The target is a DUF934 domain-containing protein from Gammaproteobacteria.

Target sequence: MPDQATNARPFIFQGRPAEDRWTLIREPEAALPDGPAIVPLALWREQAGNQQRAPLLGSDTELTPELAAELADAPLIAIDFPKFTDGRGYSMARLLRERFGYAGEIRAVGDVLVDQVFFLTRCGFDALSLREDQWLEDALQALNAFSRAYQPAVDEPEPLFRHRLREAVREAEASMA

Starting binder: MSEKEKEWKEKQLERQLKLLKDQIEFPKSDEFKEPKEDYPYSKEEQIKFNIDLFRDFVEVLLN

Computed backbone of the complex, before any changes:
């Protein structure tokens, strides 16, 4: 068994490397392991009170107040990113934290790249299960590099980079019209 | 900050800009269905959320 890539997703919990003790089960009819498992929402609802089971929310899940109340007792909430370009998971996590007050672990799974790591943490994710081809060291470097404000040297002029970032924001805002 | 760290950071920011573009375009695509009242956000609200998230990222980085 030289290749372990199928179960070796880089995993970060609260900004640090961590062991992922949860098995992700995407298929509703798959055999469930004896230990902790993240399972499709519909199956999780059938398992009331089982702290060895946690819900997987799809990016198109309607997060109503009723669903949020059901989720309050979940040991964690996993949010799927079917494509890294799908930003609905960010807003879901923000709603869980700010509108619904969920205090447990919120976990990003699926098509999760190093590029998203900072955005995910700003939205309230505290667990990141990165795509298998992503490098844990790159993700940690991104978290470290962006955890502080950029502070140019005293004699260094404002970076051209700062202007590009401001223009990108302006262009994005204009595209809403 | 070292020269290598500056170069790495600039490359990472360009990747973040590209990701932002892709995330702004997703709600405009046929894959995005208009949500019900409270969640997921409407198309316009989802786009605004993604832009605000990027603005927040830029503010943290630049301040």
């Amino acid at each position: 068994m030289p290749d372990q890539a199928t179960n070796a997703r880089p995993f970060i919990f609260q900004g640090r490397p961590a062991e992922d003790r949860w098995t992700l089960i995407r298929e509703p009819e798959a055999a469930l392991p004896d230990g902790p498992a993240i399972v499709p929402l519909a199956l999780w609802r059938e398992q009331a009170g089982n702290q060895q089971r946690a819900p997987l929310l799809g990016s198109d899940t309607e997060l109503t107040p009723e669903l949020a109340a059901e989720l309050a007792d979940a040991p964690l909430i996993a949010i799927d990113f079917p494509k890294f370009t799908d930003g609905r998971g960010y807003s879901m996590a923000r709603l869980l934290r700010e509108r619904f007050g969920y205090a447990g672990e919120i976990r990003a799974v699926g098509d999760v790249l190093v590029d998203q790591v900072f955005f995910l943490t700003r939205c309230g994710f505290d667990a990141l299960s990165l795509r298998e081809d992503q490098w844990l060291e790159d993700a940690l470097q991104a978290l470290n590099a962006f955890s502080r404000a950029y502070q140019p040297a005293v004699d260094e002029p404002e970076p051209l980079f700062r202007h590009r970032l401001r223009e990108a924001v302006r262009e994005a805002e204009a595209s809403m019209a | 900050m070292s020269e290598k760290e500056k170069e790495w950071k600039e490359k990472q920011l360009e990747r973040q800009l590209k990701l932002l573009k892709d995330q702004i375009e997703f709600p405009k695509s046929d894959e995005f269905k208009e949500p019900k009242e409270d969640y997921p956000y409407s198309k316009e609200e989802q786009i605004k959320f993604n832009i605000d998230l990027f603005r927040d990222f830029v503010e943290v980085l630049l301040n």

Every structure and outcome described here is a computed prediction, and none has been measured.

What happens with E14R+E31D, when the binder's E14 and E31 form salt bridges with the target's R164 and K83, respectively? The variant ranks about level with the starting design, which remains the current lead. The shorter D31 still reaches K83, while R14 puts a positive charge beside R164. Turning that attraction into a repulsion at no evident cost suggests that the bridge at position 14 matters little.

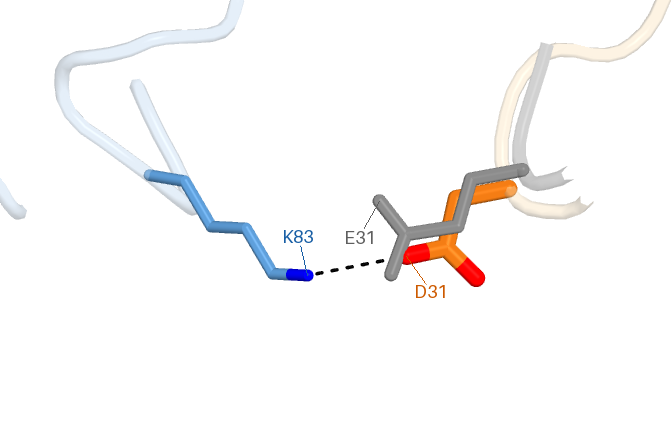
E31D is shown beside target K83, with the old side chain in gray, the new one in orange and the target residue in blue. In every panel, a dashed line is a polar contact in that particular model; the text follows the consensus of the predictions, so the two can differ.

How does L53Y fare, given that this leucine in the binder's second helix rests against target Y90, F119 and C123? It ranks lower, and the binder can no longer be placed reliably on the target. Tyrosine is probably too bulky or too polar for this hydrophobic spot.

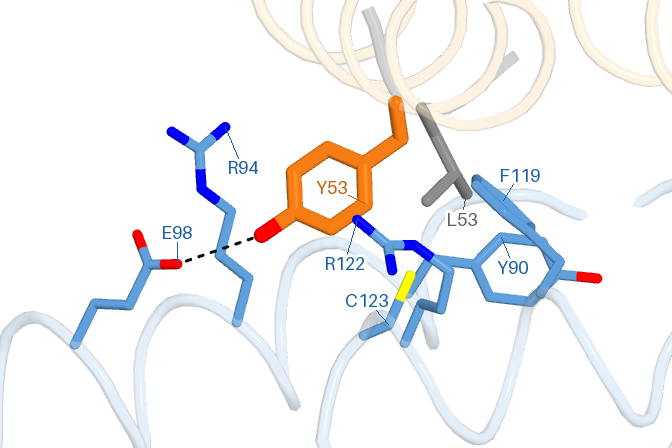
L53Y is shown among target Y90, R94, F119, R122 and C123.

In the binder's first helix, F26 lies against target D86 and R88, while the terminal N63 only grazes target A149. What does F26N+N63F bring? A predicted loss, with the binding arrangement left uncertain. Removing the ring at position 26 is a plausible cause, but the two mutations cannot be separated here.

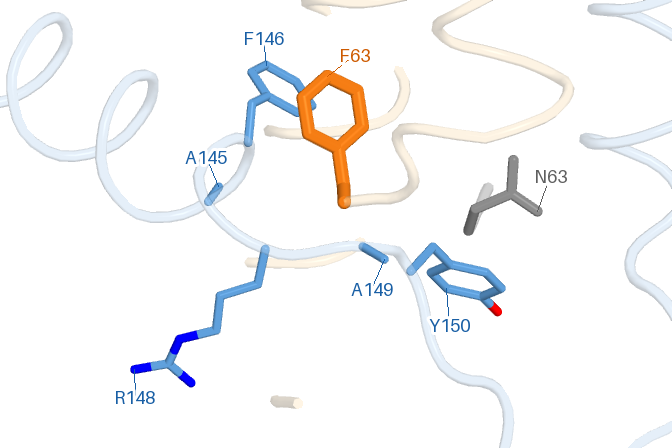
N63F is shown near target F146, A149 and Y150, with the variant laid onto the earlier design's pose.

What about Q23W+F26D, which replaces the same ring along with a first-helix glutamine that touches target T85 and hydrogen-bonds to target Y90 and the backbone of F84? This variant ranks lower and has no dependable placement. Tryptophan is unlikely to reproduce both hydrogen bonds, and aspartate would put a negative charge near target D86, so either could be responsible.

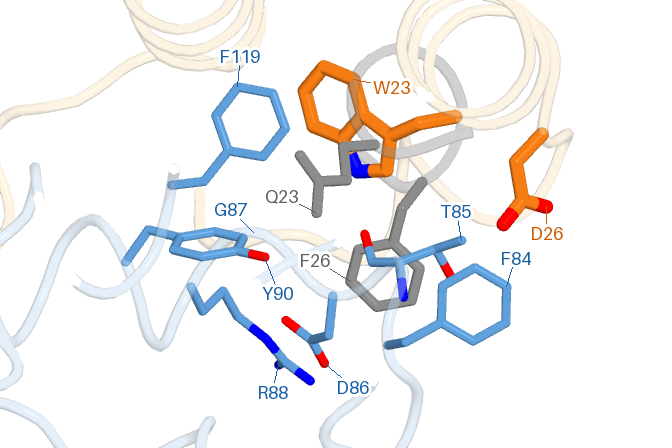
Q23W+F26D is shown with the target stretch from F84 to R88, along with Y90 and F119.

What does F26V do alone, putting a smaller hydrophobic side chain where the ring meets target D86 and R88? The variant is expected to be a weaker binder, and its position on the target is unclear. Here the loss belongs to position 26. Hydrophobicity seems insufficient, perhaps because a broad aromatic face can lie along an arginine in a way that valine cannot.

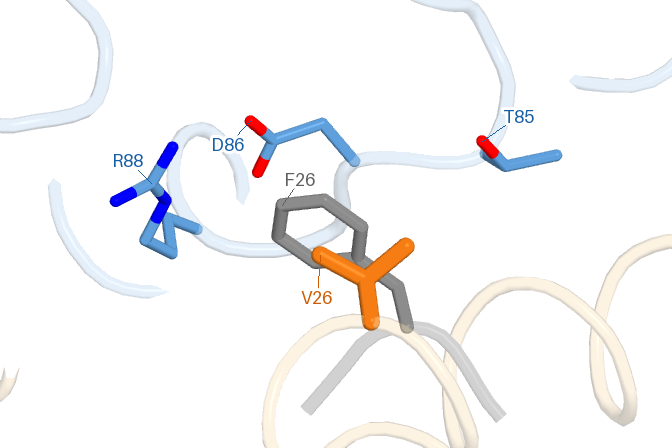
F26V is shown next to target T85, D86 and R88.

The binder's D56, in the second helix, forms a salt bridge with target R122. Where does D56G rank? Lower than the current lead, with no trustworthy model of the complex. Glycine removes the charge and also tends to loosen a helix, and either effect could account for the result.

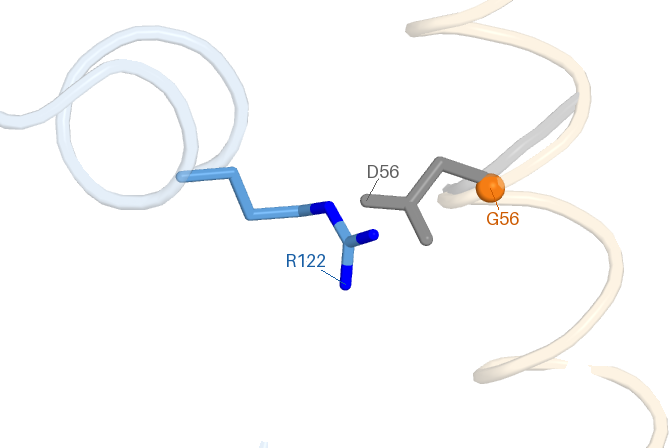
D56G is shown opposite target R122.

How does K28R+F32L compare, when K28 in the first helix just brushes target S175, and F32 in the binder's connecting loop leans on target R88? It is a predicted loss, and the binder's placement becomes doubtful. Since K28R keeps the charge at a marginal contact, the missing ring beside R88 is the likelier cause, though it is not tested alone.

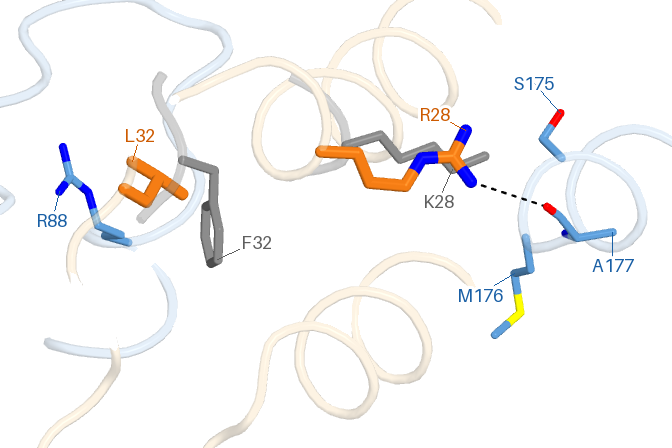
K28R+F32L is shown with target R88, S175, M176 and A177.

The binder's Q12, in the first helix, sits against target F146. What follows from Q12L? The modelled interface improves greatly, and this variant becomes the current lead. L12 touches target A142 as well as F146, and nearby the binder's K9, E10 and L13 gain contacts with target A145, A153 and Y150, respectively. Binder E10 leaves target F161, and binder Q16 and Q46 lose hydrogen bonds to the target backbone. The likely explanation is that leucine suits a nonpolar patch where a glutamine's amide would have to shed water for little return.

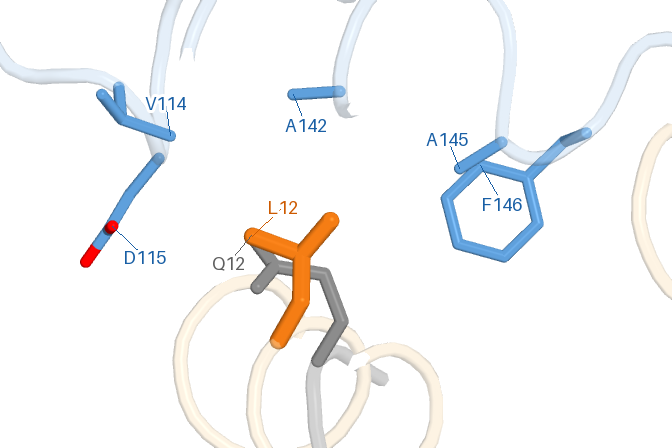
Q12L is shown among target V114, D115, A142, A145 and F146.

With L12 in place, what comes of N63G, which removes the terminal side chain that skims target A149? The ranking is essentially unchanged, and the current lead stays. G63 has no lasting contact with the target, and binder K48 loses its contact with target M176. The terminal asparagine appears to contribute little.

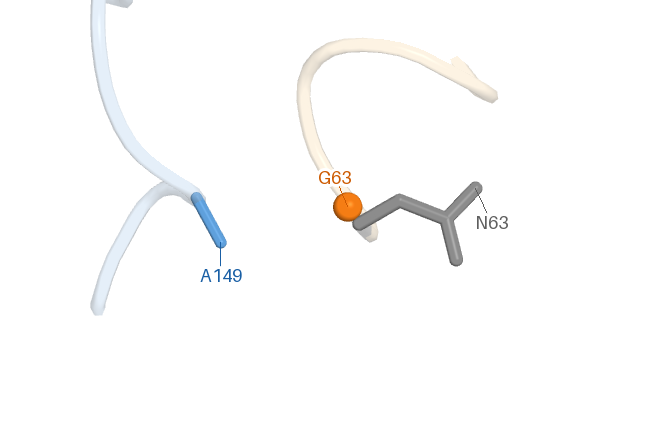
N63G is shown near target A149.

Near the end of the second helix, V60 makes only glancing contact with target F118, R122 and F146. What is the effect of V60N? There is no clear predicted gain or loss, so the mutation is not carried forward. N60 hydrogen-bonds to the backbone of target F146, a residue that binder L13 now also touches. The new bond may simply repay the cost of taking an amide out of water.

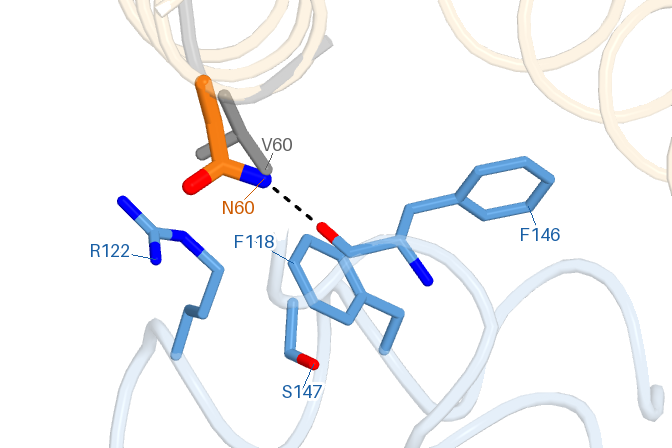
V60N is shown with target F118, R122, F146 and S147.

What should we expect from D22Y+F49M, when D22 in the first helix touches target T85, and F49 in the second nestles among target Y90, S91, R94 and C123? The variant ranks far lower. Y22 adds a contact with target F84, but M49 keeps only S91 and R94. Contacts also shift along the first helix, where binder E10 and L13 let go of target A153 and Y150. Methionine probably fills the ring's space poorly, although the tyrosine may share the blame.

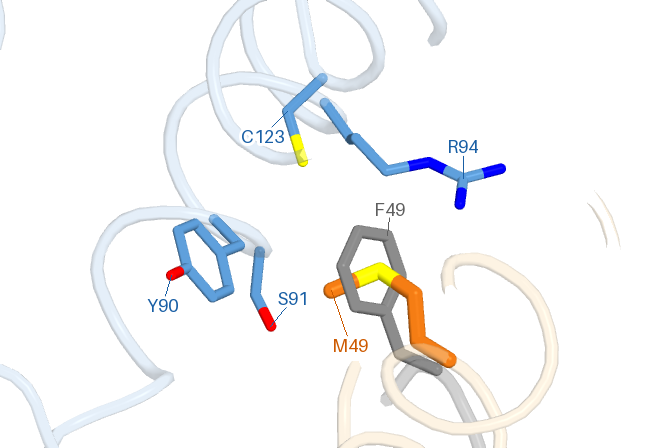
F49M is shown among target Y90, S91, R94 and C123.

Binder L12 now lies against target A142 and F146, and binder F26 still meets target D86 and R88. How does L12I+F26R turn out? It is a large predicted loss, with no reliable bound arrangement. Arginine would bring a positive charge close to R88, and the result fits the other variants that lack F26. Isoleucine branches nearer the backbone than leucine and might also fit less well, but this pair cannot tell us.

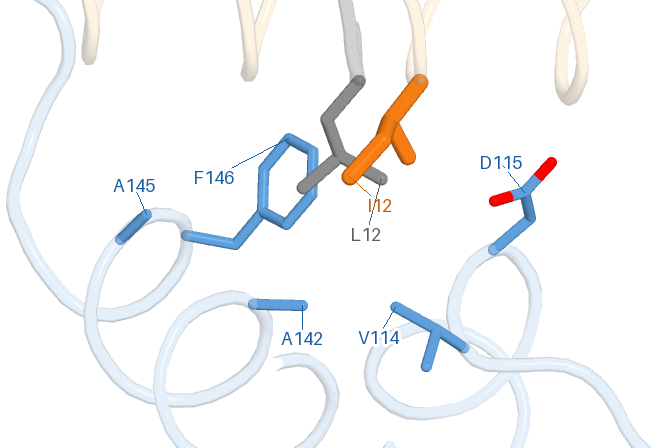
L12I is shown with target V114, D115, A142, A145 and F146.

In the second helix, K48 touches target M176, while R55 touches target V169 and forms a salt bridge with E173. What happens under K48W+R55Y? The modelled interface deteriorates. W48 still meets M176, and Y55 keeps V169 but offers E173 a neutral hydrogen bond. Binder K21 gains a salt bridge with target E171, while binder I51 loses target A172, and E10 and L13 again lose target A153 and Y150. Giving up the charge pair at position 55 may be costly, or the two rings may nudge the helices out of their fit.

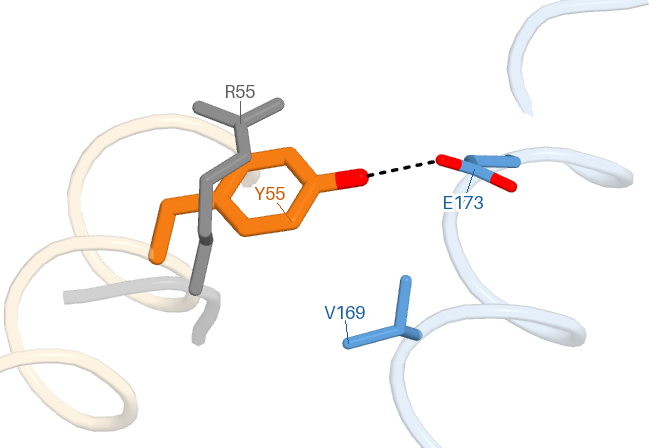
R55Y is shown beside target V169 and E173.

Where does E31Q+I47L land, given that the loop's E31 lies against target K83 in a salt bridge, and I47 in the second helix scarcely reaches target M176? It is expected to be a much weaker binder. Q31 leaves K83 and only brushes target R88, although L47 settles against M176. Binder E10 and L62 also lose target A153 and F161. The earlier variant with D31 keeps both the bridge and its rank, which points toward the lost charge without clearing I47L.

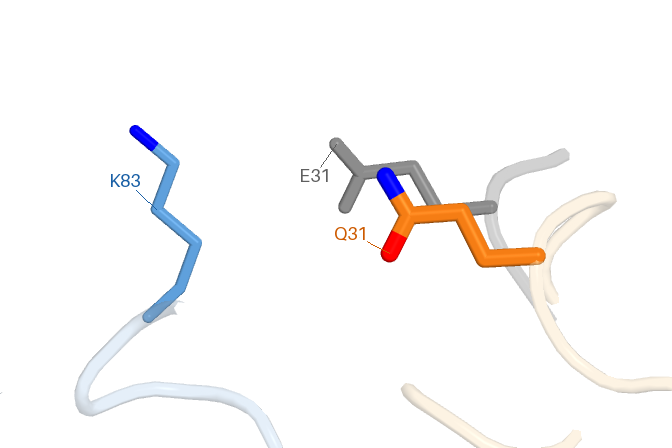
E31Q is shown near target K83.

In the connecting loop, D38 has no regular partner on the target, and P40 rests on target L95. What does D38G+P40N do? It ranks higher and becomes the current lead, with L12 retained. N40 hydrogen-bonds to the backbone of target T61 and L63 and touches E62, while the backbones of binder E37, G38 and Y39 all gain hydrogen bonds to that same E62. Binder L17 loses its contact with target L165. Adding glycine and removing proline may let the loop mould itself to the target, and losing the aspartate may ease repulsion from E62. The credit belongs to the pair.

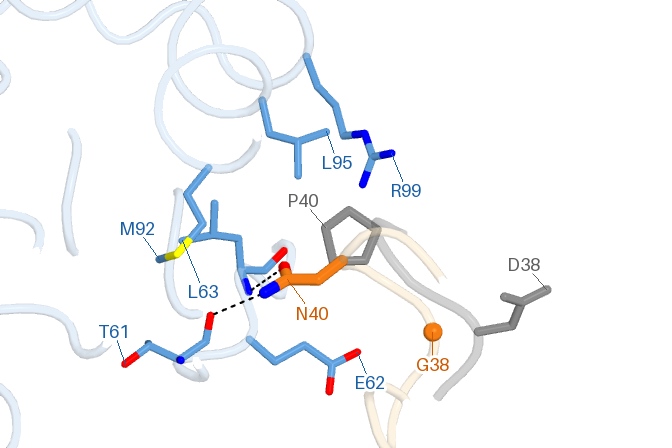
D38G+P40N is shown with target T61, E62, L63, M92, L95 and R99.

Binder Q23 hydrogen-bonds to target Y90 and the F84 backbone, and binder N40 to the backbone of target T61 and L63. What is the result of Q23M+N40G? The modelled interface deteriorates sharply, and the current lead stays. M23 touches target T85, G87 and Y90, as the glutamine does, but makes neither hydrogen bond. G40 hardly reaches target E62, and binder Y39 loses its packing against E62 and its backbone bond to target R99. Filling space seems a poor substitute for these polar contacts, though the loss cannot be divided between the mutations.

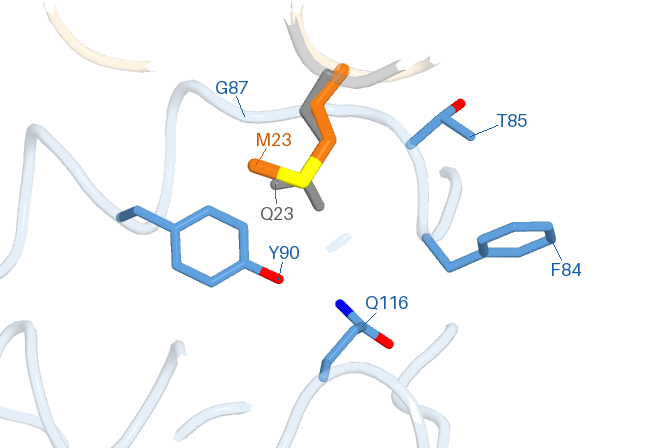
Q23M is shown among target F84, T85, G87, Y90 and Q116.

The best design overall carries Q12L+D38G+P40N. It ranks far higher than the starting design, and its interface is predicted with confidence.

Final binder: MSEKEKEWKEKLLERQLKLLKDQIEFPKSDEFKEPKEGYNYSKEEQIKFNIDLFRDFVEVLLN

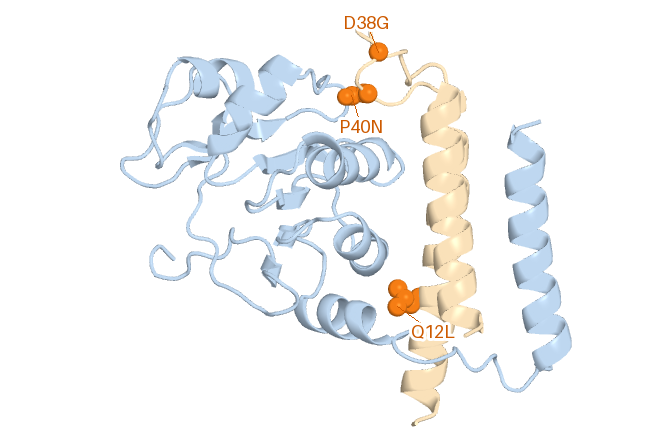
The whole final complex is shown with the target in pale blue, the binder in pale orange and the side chains that differ from the start as orange spheres.

What, then, does this target want from a binder? The predictions favor hydrophobic side chains along both helices, with the clearest evidence for leucine at binder position 12, against target A142 and F146. They also favor keeping binder F49 and L53 beside target Y90, and the rings of binder F26 and F32 beside target R88. Binder L19, F57, L61 and L62 extend the modelled nonpolar contact across target F119, F146 and L165, though no variant tests them.

Around that surface, the predictions favor polar residues with specific partners: glutamine at 23 for target F84 and Y90, an acidic residue at 31 for target K83, arginine at 55 for target E173, and a loop with G38 and N40 running along target T61 to L63. These preferences all come from paired mutations, so each is tentative. Aspartate is favored over glycine at 56, even though its salt bridge is not among the final design's contacts.

Binder positions 14, 60 and 63 each tolerate a substitution without a predicted gain. The changes to avoid, as far as the predictions go, are removing the ring at 26, putting tyrosine at 53, and trading a matched salt bridge or hydrogen-bonding side chain for extra packing alone.